Tuning a nanobody against a stress-response A/B barrel protein

A leucine sits on the surface of a helix in our target, a bacterial stress-response A/B barrel domain-containing protein. With a nearby valine it makes a greasy patch, bordered by a lysine and several aspartates. Here we compare variants of a 123-residue nanobody modelled against that site. Every structure and binding outcome is computed rather than measured.

Target sequence: MDKPLLRHVVLLKFKDESSPEDIQKVEEAFIALKDKISLIKDFEWGTNNSPEGLNKGLTHCFFVTFESEKDRDDYLPHPAHKEFVDLLLPHLDDVTVVDYWAK

Starting nanobody: EVQLVESGGGLVKPGGSLRLSCAASGRNIRFFNLAWFRQAPGKEREFVSAIDDDGNTDYADSVKGRFTISRDNAKNSLYLQMNSLRAEDTAVYYCAAIMVLTPPANGDDYDYWGQGTLVTVSS

Predicted starting complex, target first:
Amino acid sequence: MDKPLLRHVVLLKFKDESSPEDIQKVEEAFIALKDKISLIKDFEWGTNNSPEGLNKGLTHCFFVTFESEKDRDDYLPHPAHKEFVDLLLPHLDDVTVVDYWAK
Amino acid sequence: EVQLVESGGGLVKPGGSLRLSCAASGRNIRFFNLAWFRQAPGKEREFVSAIDDDGNTDYADSVKGRFTISRDNAKNSLYLQMNSLRAEDTAVYYCAAIMVLTPPANGDDYDYWGQGTLVTVSS
Repeated sequence: MDKPLLRHVVLLKFKDESSPEDIQKVEEAFIALKDKISLIKDFEWGTNNSPEGLNKGLTHCFFVTFESEKDRDDYLPHPAHKEFVDLLLPHLDDVTVVDYWAK
Repeated sequence: EVQLVESGGGLVKPGGSLRLSCAASGRNIRFFNLAWFRQAPGKEREFVSAIDDDGNTDYADSVKGRFTISRDNAKNSLYLQMNSLRAEDTAVYYCAAIMVLTPPANGDDYDYWGQGTLVTVSS
């Protein structure tokens, strides 16, 4: 793919009281967004296994790729994304987001 | 979905004080930017004060030094302490919220609004 790629990297920390089952539902719902929102060009995720002690409690990384800033800007208020955020919020302790153009 | 319910309005004499509360339900307000607006009879709704998810505050010039906005995420509530009230502060006061994770493409509008609470400043 020769087109420029906009990366939307979401790092999450879940509340201590959230169960593994609740967290799995959130994981599955995030993964499902690729099939619901055609604006998403690519999607990758994983759990943080960094050994350096620098993870700041952020346990999950969700790596979303867009073809433009407009696509990202339309994704954020998209109804399917809003539904996902509704599912996420009861379990969310903290989040950090980094958006950048791939170099 | 978040629901917002204002309370604490009433009749107060000029120079008096009043504390408005806004109770949120349905969602945790931790990731919301919150605000107070007001609408006097026959006038457009106007901005009063805002507090973002990090606790940074902003105030309309007409209320600076008299009004204090605050939030309590543990109680899922927003507050407005109003001191040195004047007749021109008479209005219906509205609590408003917007989710920081799903911002609208086109700006600073608030998505969620309460029904309002009436503040009357009169002798």

Numbering runs sequentially along each chain, with no antibody scheme. The leucine is target L89, which shares a helical face with K82, V85 and D86. Target L76 lies nearby, and loop residue L92 leads into a strand carrying D93, D94 and V95.

At the start, the binder's CDR1 loop forms salt bridges from R27 to target D86 and from R30 to target D94, and lays F31 across target L89, L92 and V95. Its CDR3 loop covers the helical surface with M99, L101, T102 and P103.

Round 1. Does the binder mutation R30N increase binding, decrease it or leave it unchanged?

Prediction: Binding decreases. R30 pairs with target D94, and with asparagine there the nanobody cannot be placed reliably. A short, neutral side chain probably suits the acidic strand less well in this design. We keep the starting sequence.

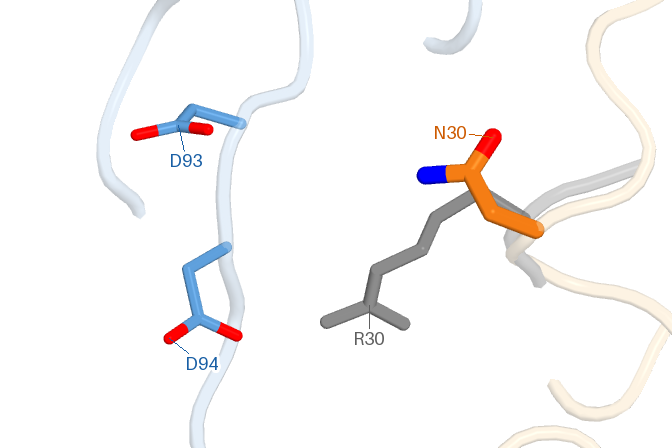
R30N, with the variant laid onto the earlier design's pose, showing the old side chain in gray, the new one in orange and target D93 and D94 in blue. Here and below, any dashes link polar atoms that lie close in one sampled model; the text counts only contacts that most of the models share.

Round 2. Compared with the best design so far, does L101F improve binding?

Prediction: No, binding declines. Binder L101 rests against target V85, while the phenylalanine version finds no dependable position on the target. Both side chains are hydrophobic, so the ring's size or shape may be the trouble. Leucine stays.

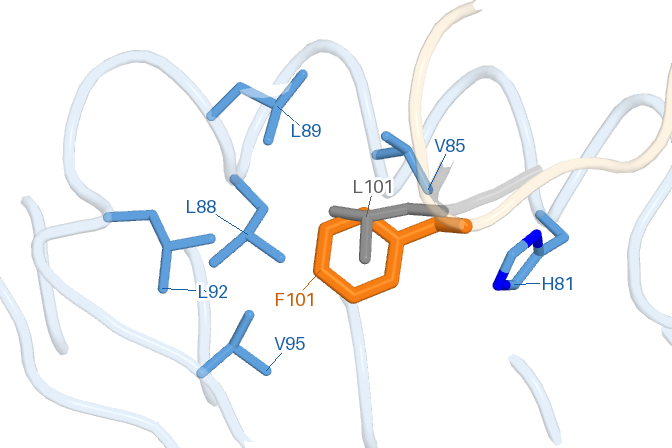
L101F among target H81, V85, L88, L89, L92 and V95.

Round 3. Is D53F deleterious to binding?

Prediction: No, it is advantageous, and it is carried forward. Neither side chain at this CDR2 position holds a consistent contact with the target, so the contacts do not explain the gain. Removing a negative charge might help near an acidic surface.

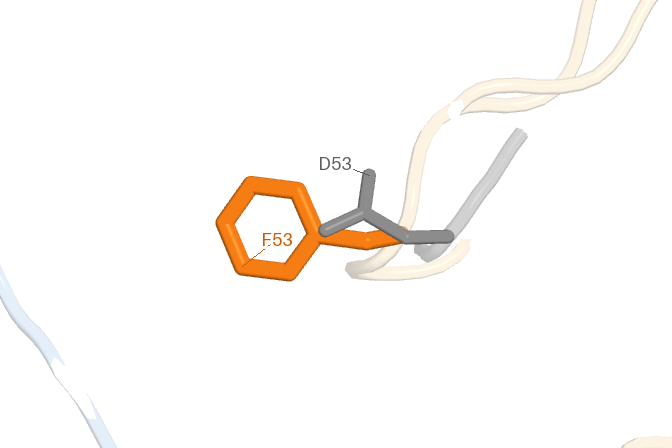
D53F, with no target residue close enough to draw.

Round 4. Is binding increased, decreased or unchanged by R27N?

Prediction: Essentially unchanged. The arginine's salt bridge to target D86 gives way to a light brush against D86 and L89. That bridge seems dispensable, as exposed ion pairs competing with water often are. With nothing gained, R27 stays.

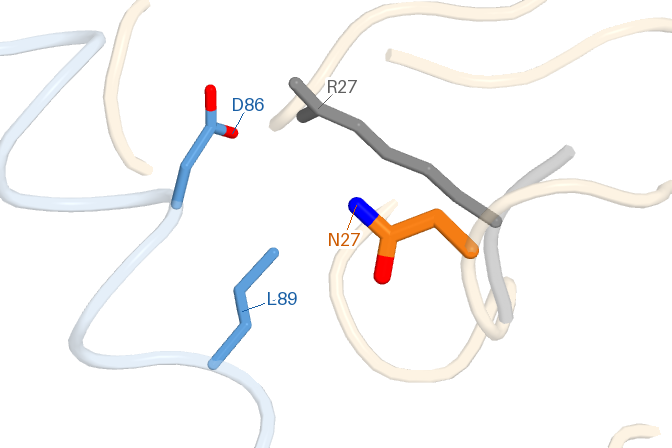
R27N beside target D86 and L89.

Round 5. Does the R30F version bind better than the best design so far?

Prediction: No, binding declines sharply. Phenylalanine cannot replace the salt bridge to target D94, and no trustworthy bound arrangement emerges. A bulky, nonpolar ring is probably a poor neighbour for aspartates, which favor water or a positive partner. The mutation is dropped.

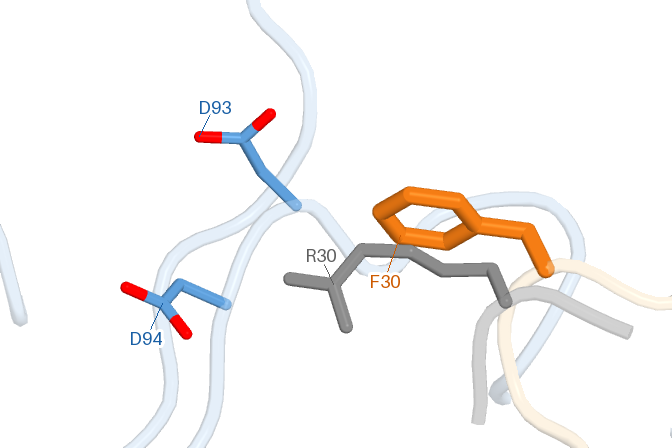
R30F beside target D93 and D94.

Round 6. Does T102L harm binding?

Prediction: No, it is neutral. Leucine leans on target K82 and V85 just as threonine does. Elsewhere, binder M99 gains contact with target V85 and D86, while R30 loses its bridge to target D94 and F31 leaves target V95. These shifts may cancel out, and we keep T102.

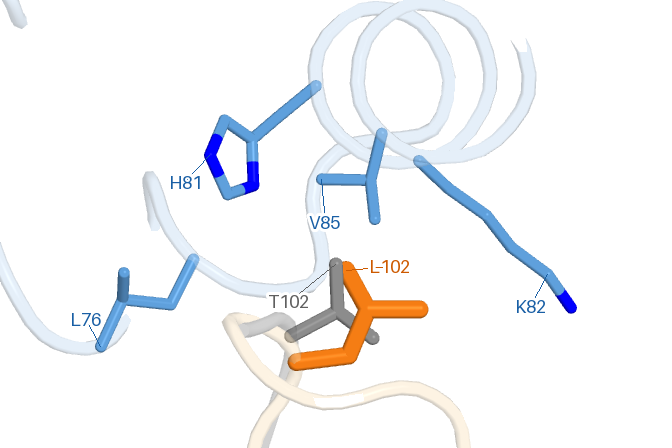
T102L with target L76, H81, K82 and V85.

Round 7. Does R30K raise binding, lower it or leave it unchanged?

Prediction: Binding is about the same. Where arginine pairs with target D94, lysine forms a salt bridge with the adjacent D93 and a hydrogen bond to its backbone. Either positive side chain appears to satisfy this strand. R30 is retained.

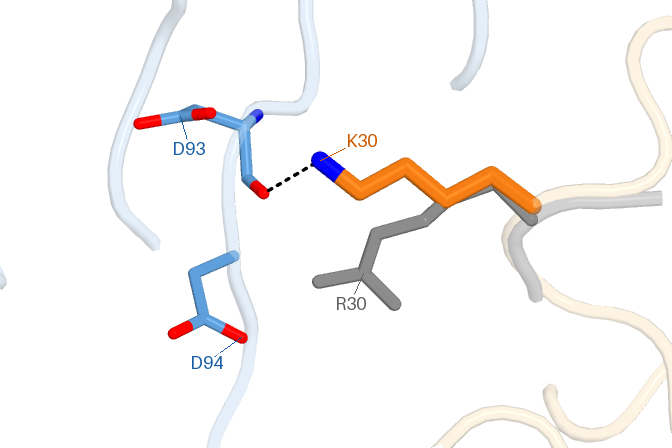
R30K next to target D93 and D94.

Round 8. Is L101N an improvement on the best design so far?

Prediction: No, binding falls a long way. Leucine's hydrophobic contact with target V85 is replaced by uncertainty about where the nanobody sits at all. Together with L101F, this suggests that the position needs both nonpolar character and a leucine-like shape. L101 remains.

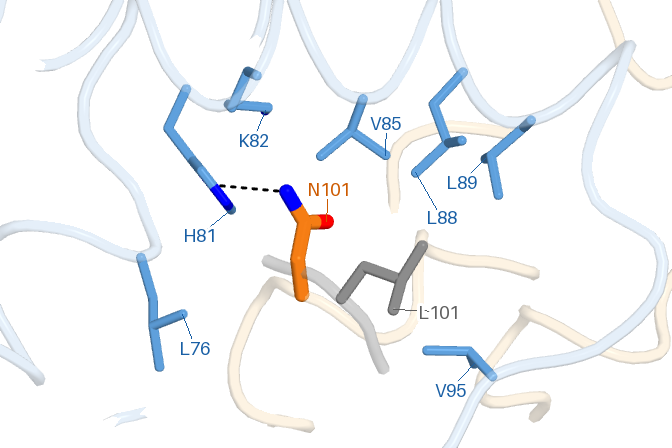
L101N amid target residues including H81, V85, L88 and L89.

Round 9. Is R27S detrimental to binding?

Prediction: Yes, it is deleterious. Serine loses the bridge to target D86 and only grazes L89. Binder F31 gains contact with target D93 and D94, and binder F32 with L89, but L101 comes away from target V85. Since asparagine gives up the same bridge harmlessly, the cost may lie in this wider rearrangement. We keep R27.

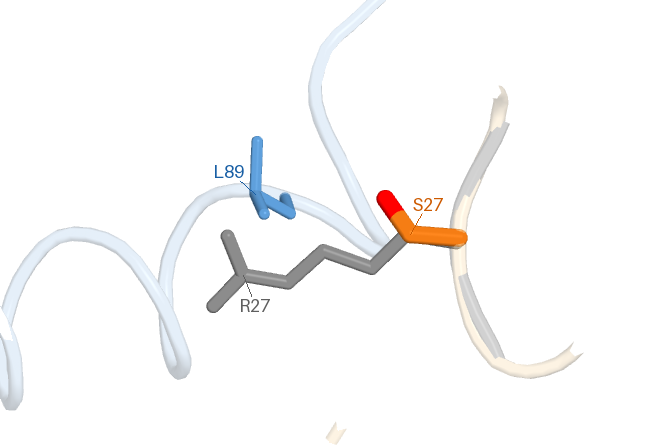
R27S near target L89, with the old binder laid onto the new pose.

Round 10. How should we classify binding after N28T: increased, decreased or unchanged?

Prediction: Roughly unchanged. Neither asparagine nor threonine keeps a lasting hold on the target from this CDR1 position, which fits a swap of little consequence. N28 stays.

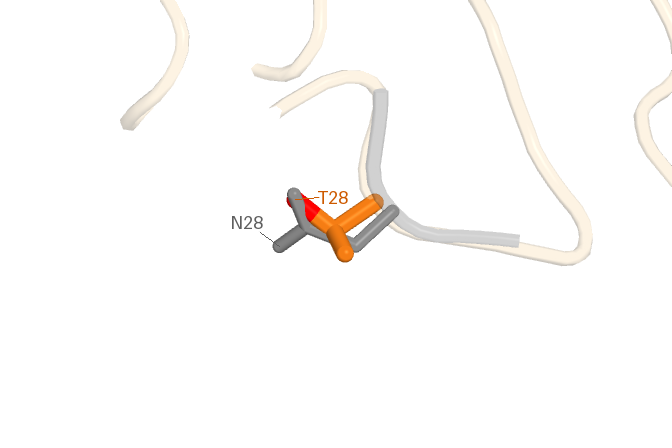
N28T, with no target residue within drawing range.

Round 11. Set against the best design so far, does P103G improve binding?

Prediction: Yes, binding improves, and P103G joins D53F. Proline sits against target L76, which glycine hardly reaches. Meanwhile binder F31 picks up target D93, F53 meets target V95 and M99 meets target K82, although R30 loses its bridge to target D94. Trading rigid proline for flexible glycine may let CDR3, and the binder with it, settle into a better fit.

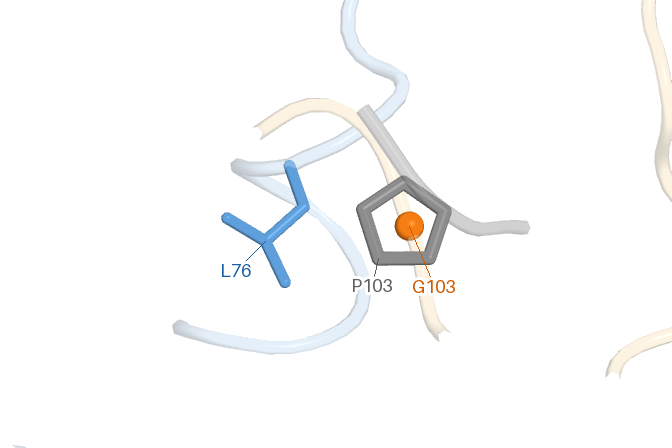
P103G beside target L76.

Round 12. Is V100P deleterious to binding?

Prediction: Yes, strongly so. Valine and proline both just skim target V85 and L89, so the contacts offer no explanation. Proline restricts the backbone and removes an amide hydrogen, which could distort CDR3 between M99 and L101. Valine is kept.

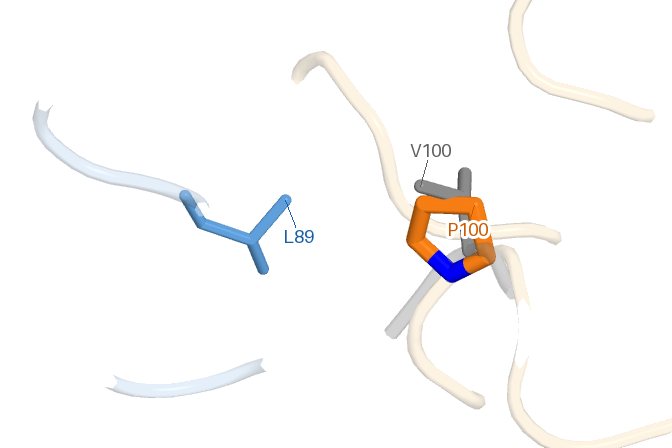
V100P near target L89.

Round 13. In the present design, does R30N increase binding, decrease it or leave it unchanged?

Prediction: Binding is about unchanged. By now R30 has only a glancing contact with target D93, and asparagine has no stable partner. The mutation that hurts in round 1 probably costs little here because there is no salt bridge left to lose. R30 stays.

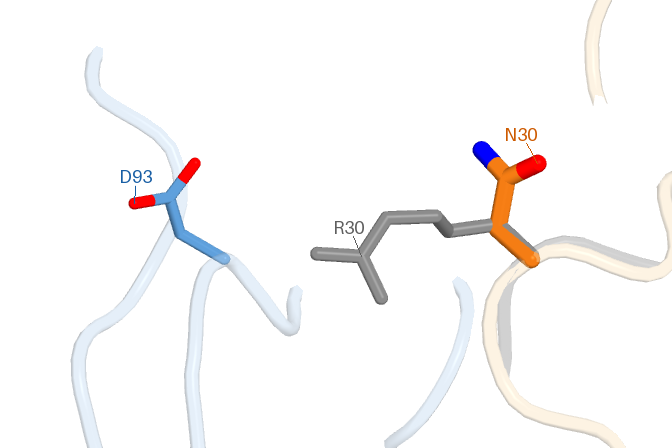
R30N near target D93.

Round 14. Does M99L bind better than the best design so far?

Prediction: No, binding declines. Methionine stretches along the target helix over K82, V85, D86 and L89, whereas leucine reaches only V85 and L89. The shorter, branched side chain keeps the greasy centre but apparently cannot cover its edges. We keep M99.

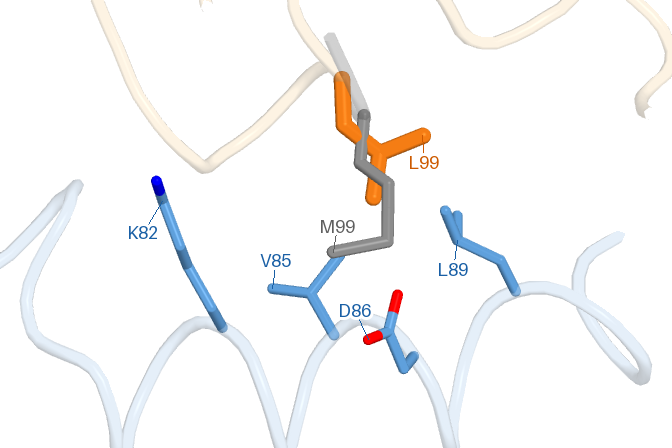
M99L against target K82, V85, D86 and L89.

Round 15. Does F31G harm binding?

Prediction: No, it is advantageous, and it is carried forward. Phenylalanine lies against target L89, L92 and D93, while glycine merely brushes L89. Binder D54 also ends up near target D94, an unfavorable pairing of like charges. These contacts do not account for the gain, though removing the ring may leave room for CDR2 to approach the strand.

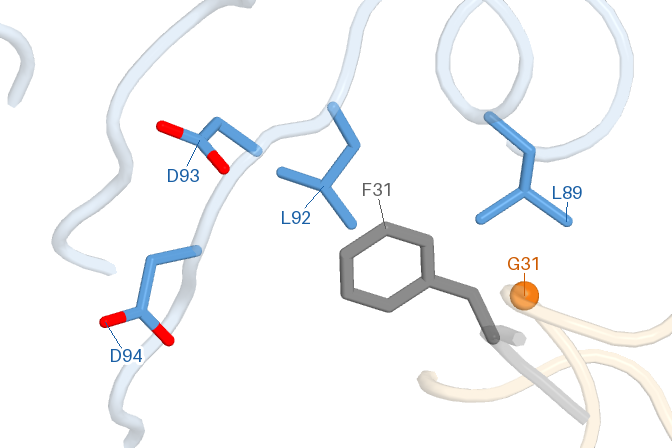
F31G with target L89, L92, D93 and D94.

Round 16. With G31 in place, is binding increased, decreased or unchanged by R30K?

Prediction: More or less unchanged. Arginine now donates a hydrogen bond to the backbone of target D93. Lysine keeps that bond and adds a salt bridge to the same aspartate, with no evident benefit. R30 is retained.

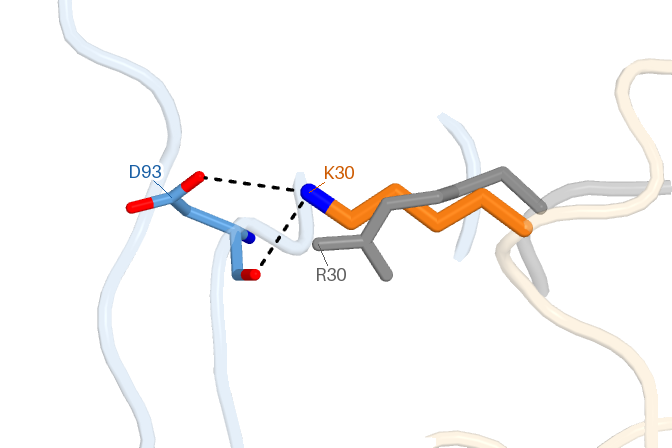
R30K beside target D93.

Round 17. Compared with the best design so far, does M99Y improve binding?

Prediction: No, binding drops steeply. Tyrosine keeps contact with target V85, D86 and L89 and adds a hydrogen bond to D86, but loses methionine's contact with K82. Leucine loses that contact too, suggesting that a slender, flexible chain follows this helix best. M99 stays.

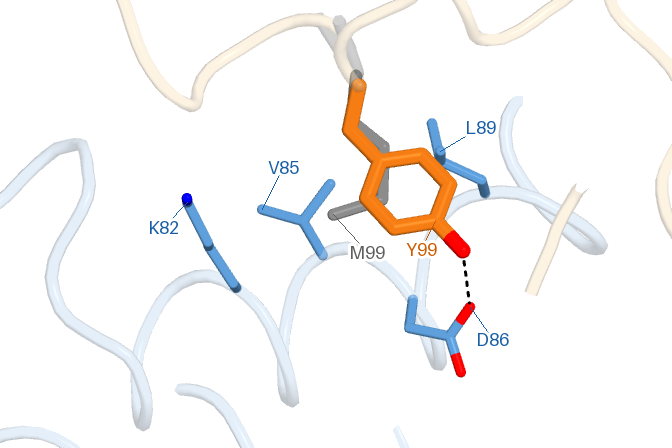
M99Y against target K82, V85, D86 and L89.

The best design overall carries F31G, D53F and P103G. It is predicted to bind far better than the start, with moderate confidence in the modelled interface.

Final nanobody: EVQLVESGGGLVKPGGSLRLSCAASGRNIRGFNLAWFRQAPGKEREFVSAIDFDGNTDYADSVKGRFTISRDNAKNSLYLQMNSLRAEDTAVYYCAAIMVLTGPANGDDYDYWGQGTLVTVSS

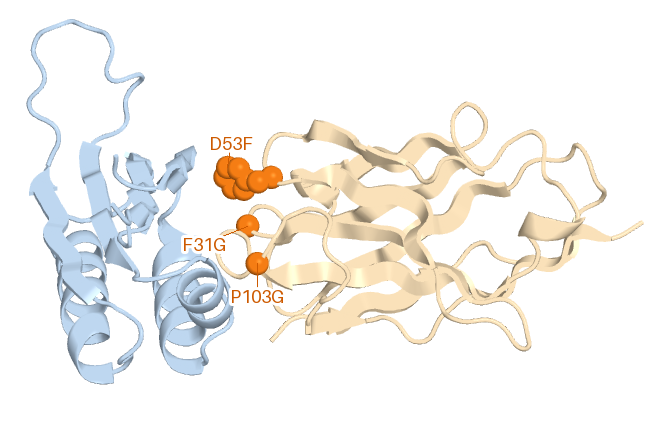
The whole final complex, with the target in pale blue, the binder in pale orange and the side chains that differ from the start as orange spheres.

So what does this target want from a binder? On the helix, the predictions favor close-fitting CDR3 side chains. Binder M99 spans target K82, V85, D86 and L89, T102 rests on K82 and V85, and binder D111 forms a salt bridge with K82. Position 102 accepts leucine as well. Position 101 prefers leucine to phenylalanine or asparagine in the designs where it is tested, although it is not among the final contacts.

Around the edges, binder R27 pairs with target D86, though asparagine does about as well there. Binder F53 lies against target L92 and D94, and position 30 reaches the backbone of target D93 with either arginine or lysine. How much that positive charge matters seems to depend on the rest of the design. Glycine is favored over the original residues at binder positions 31 and 103, perhaps for the room and freedom it gives the loops.

The predictions argue against leucine or tyrosine at binder position 99, proline at 100, serine at 27 and phenylalanine at 30. What they favor is a flexible hydrophobic side chain along the helix, charged or polar partners at its rim, and loops able to settle around both.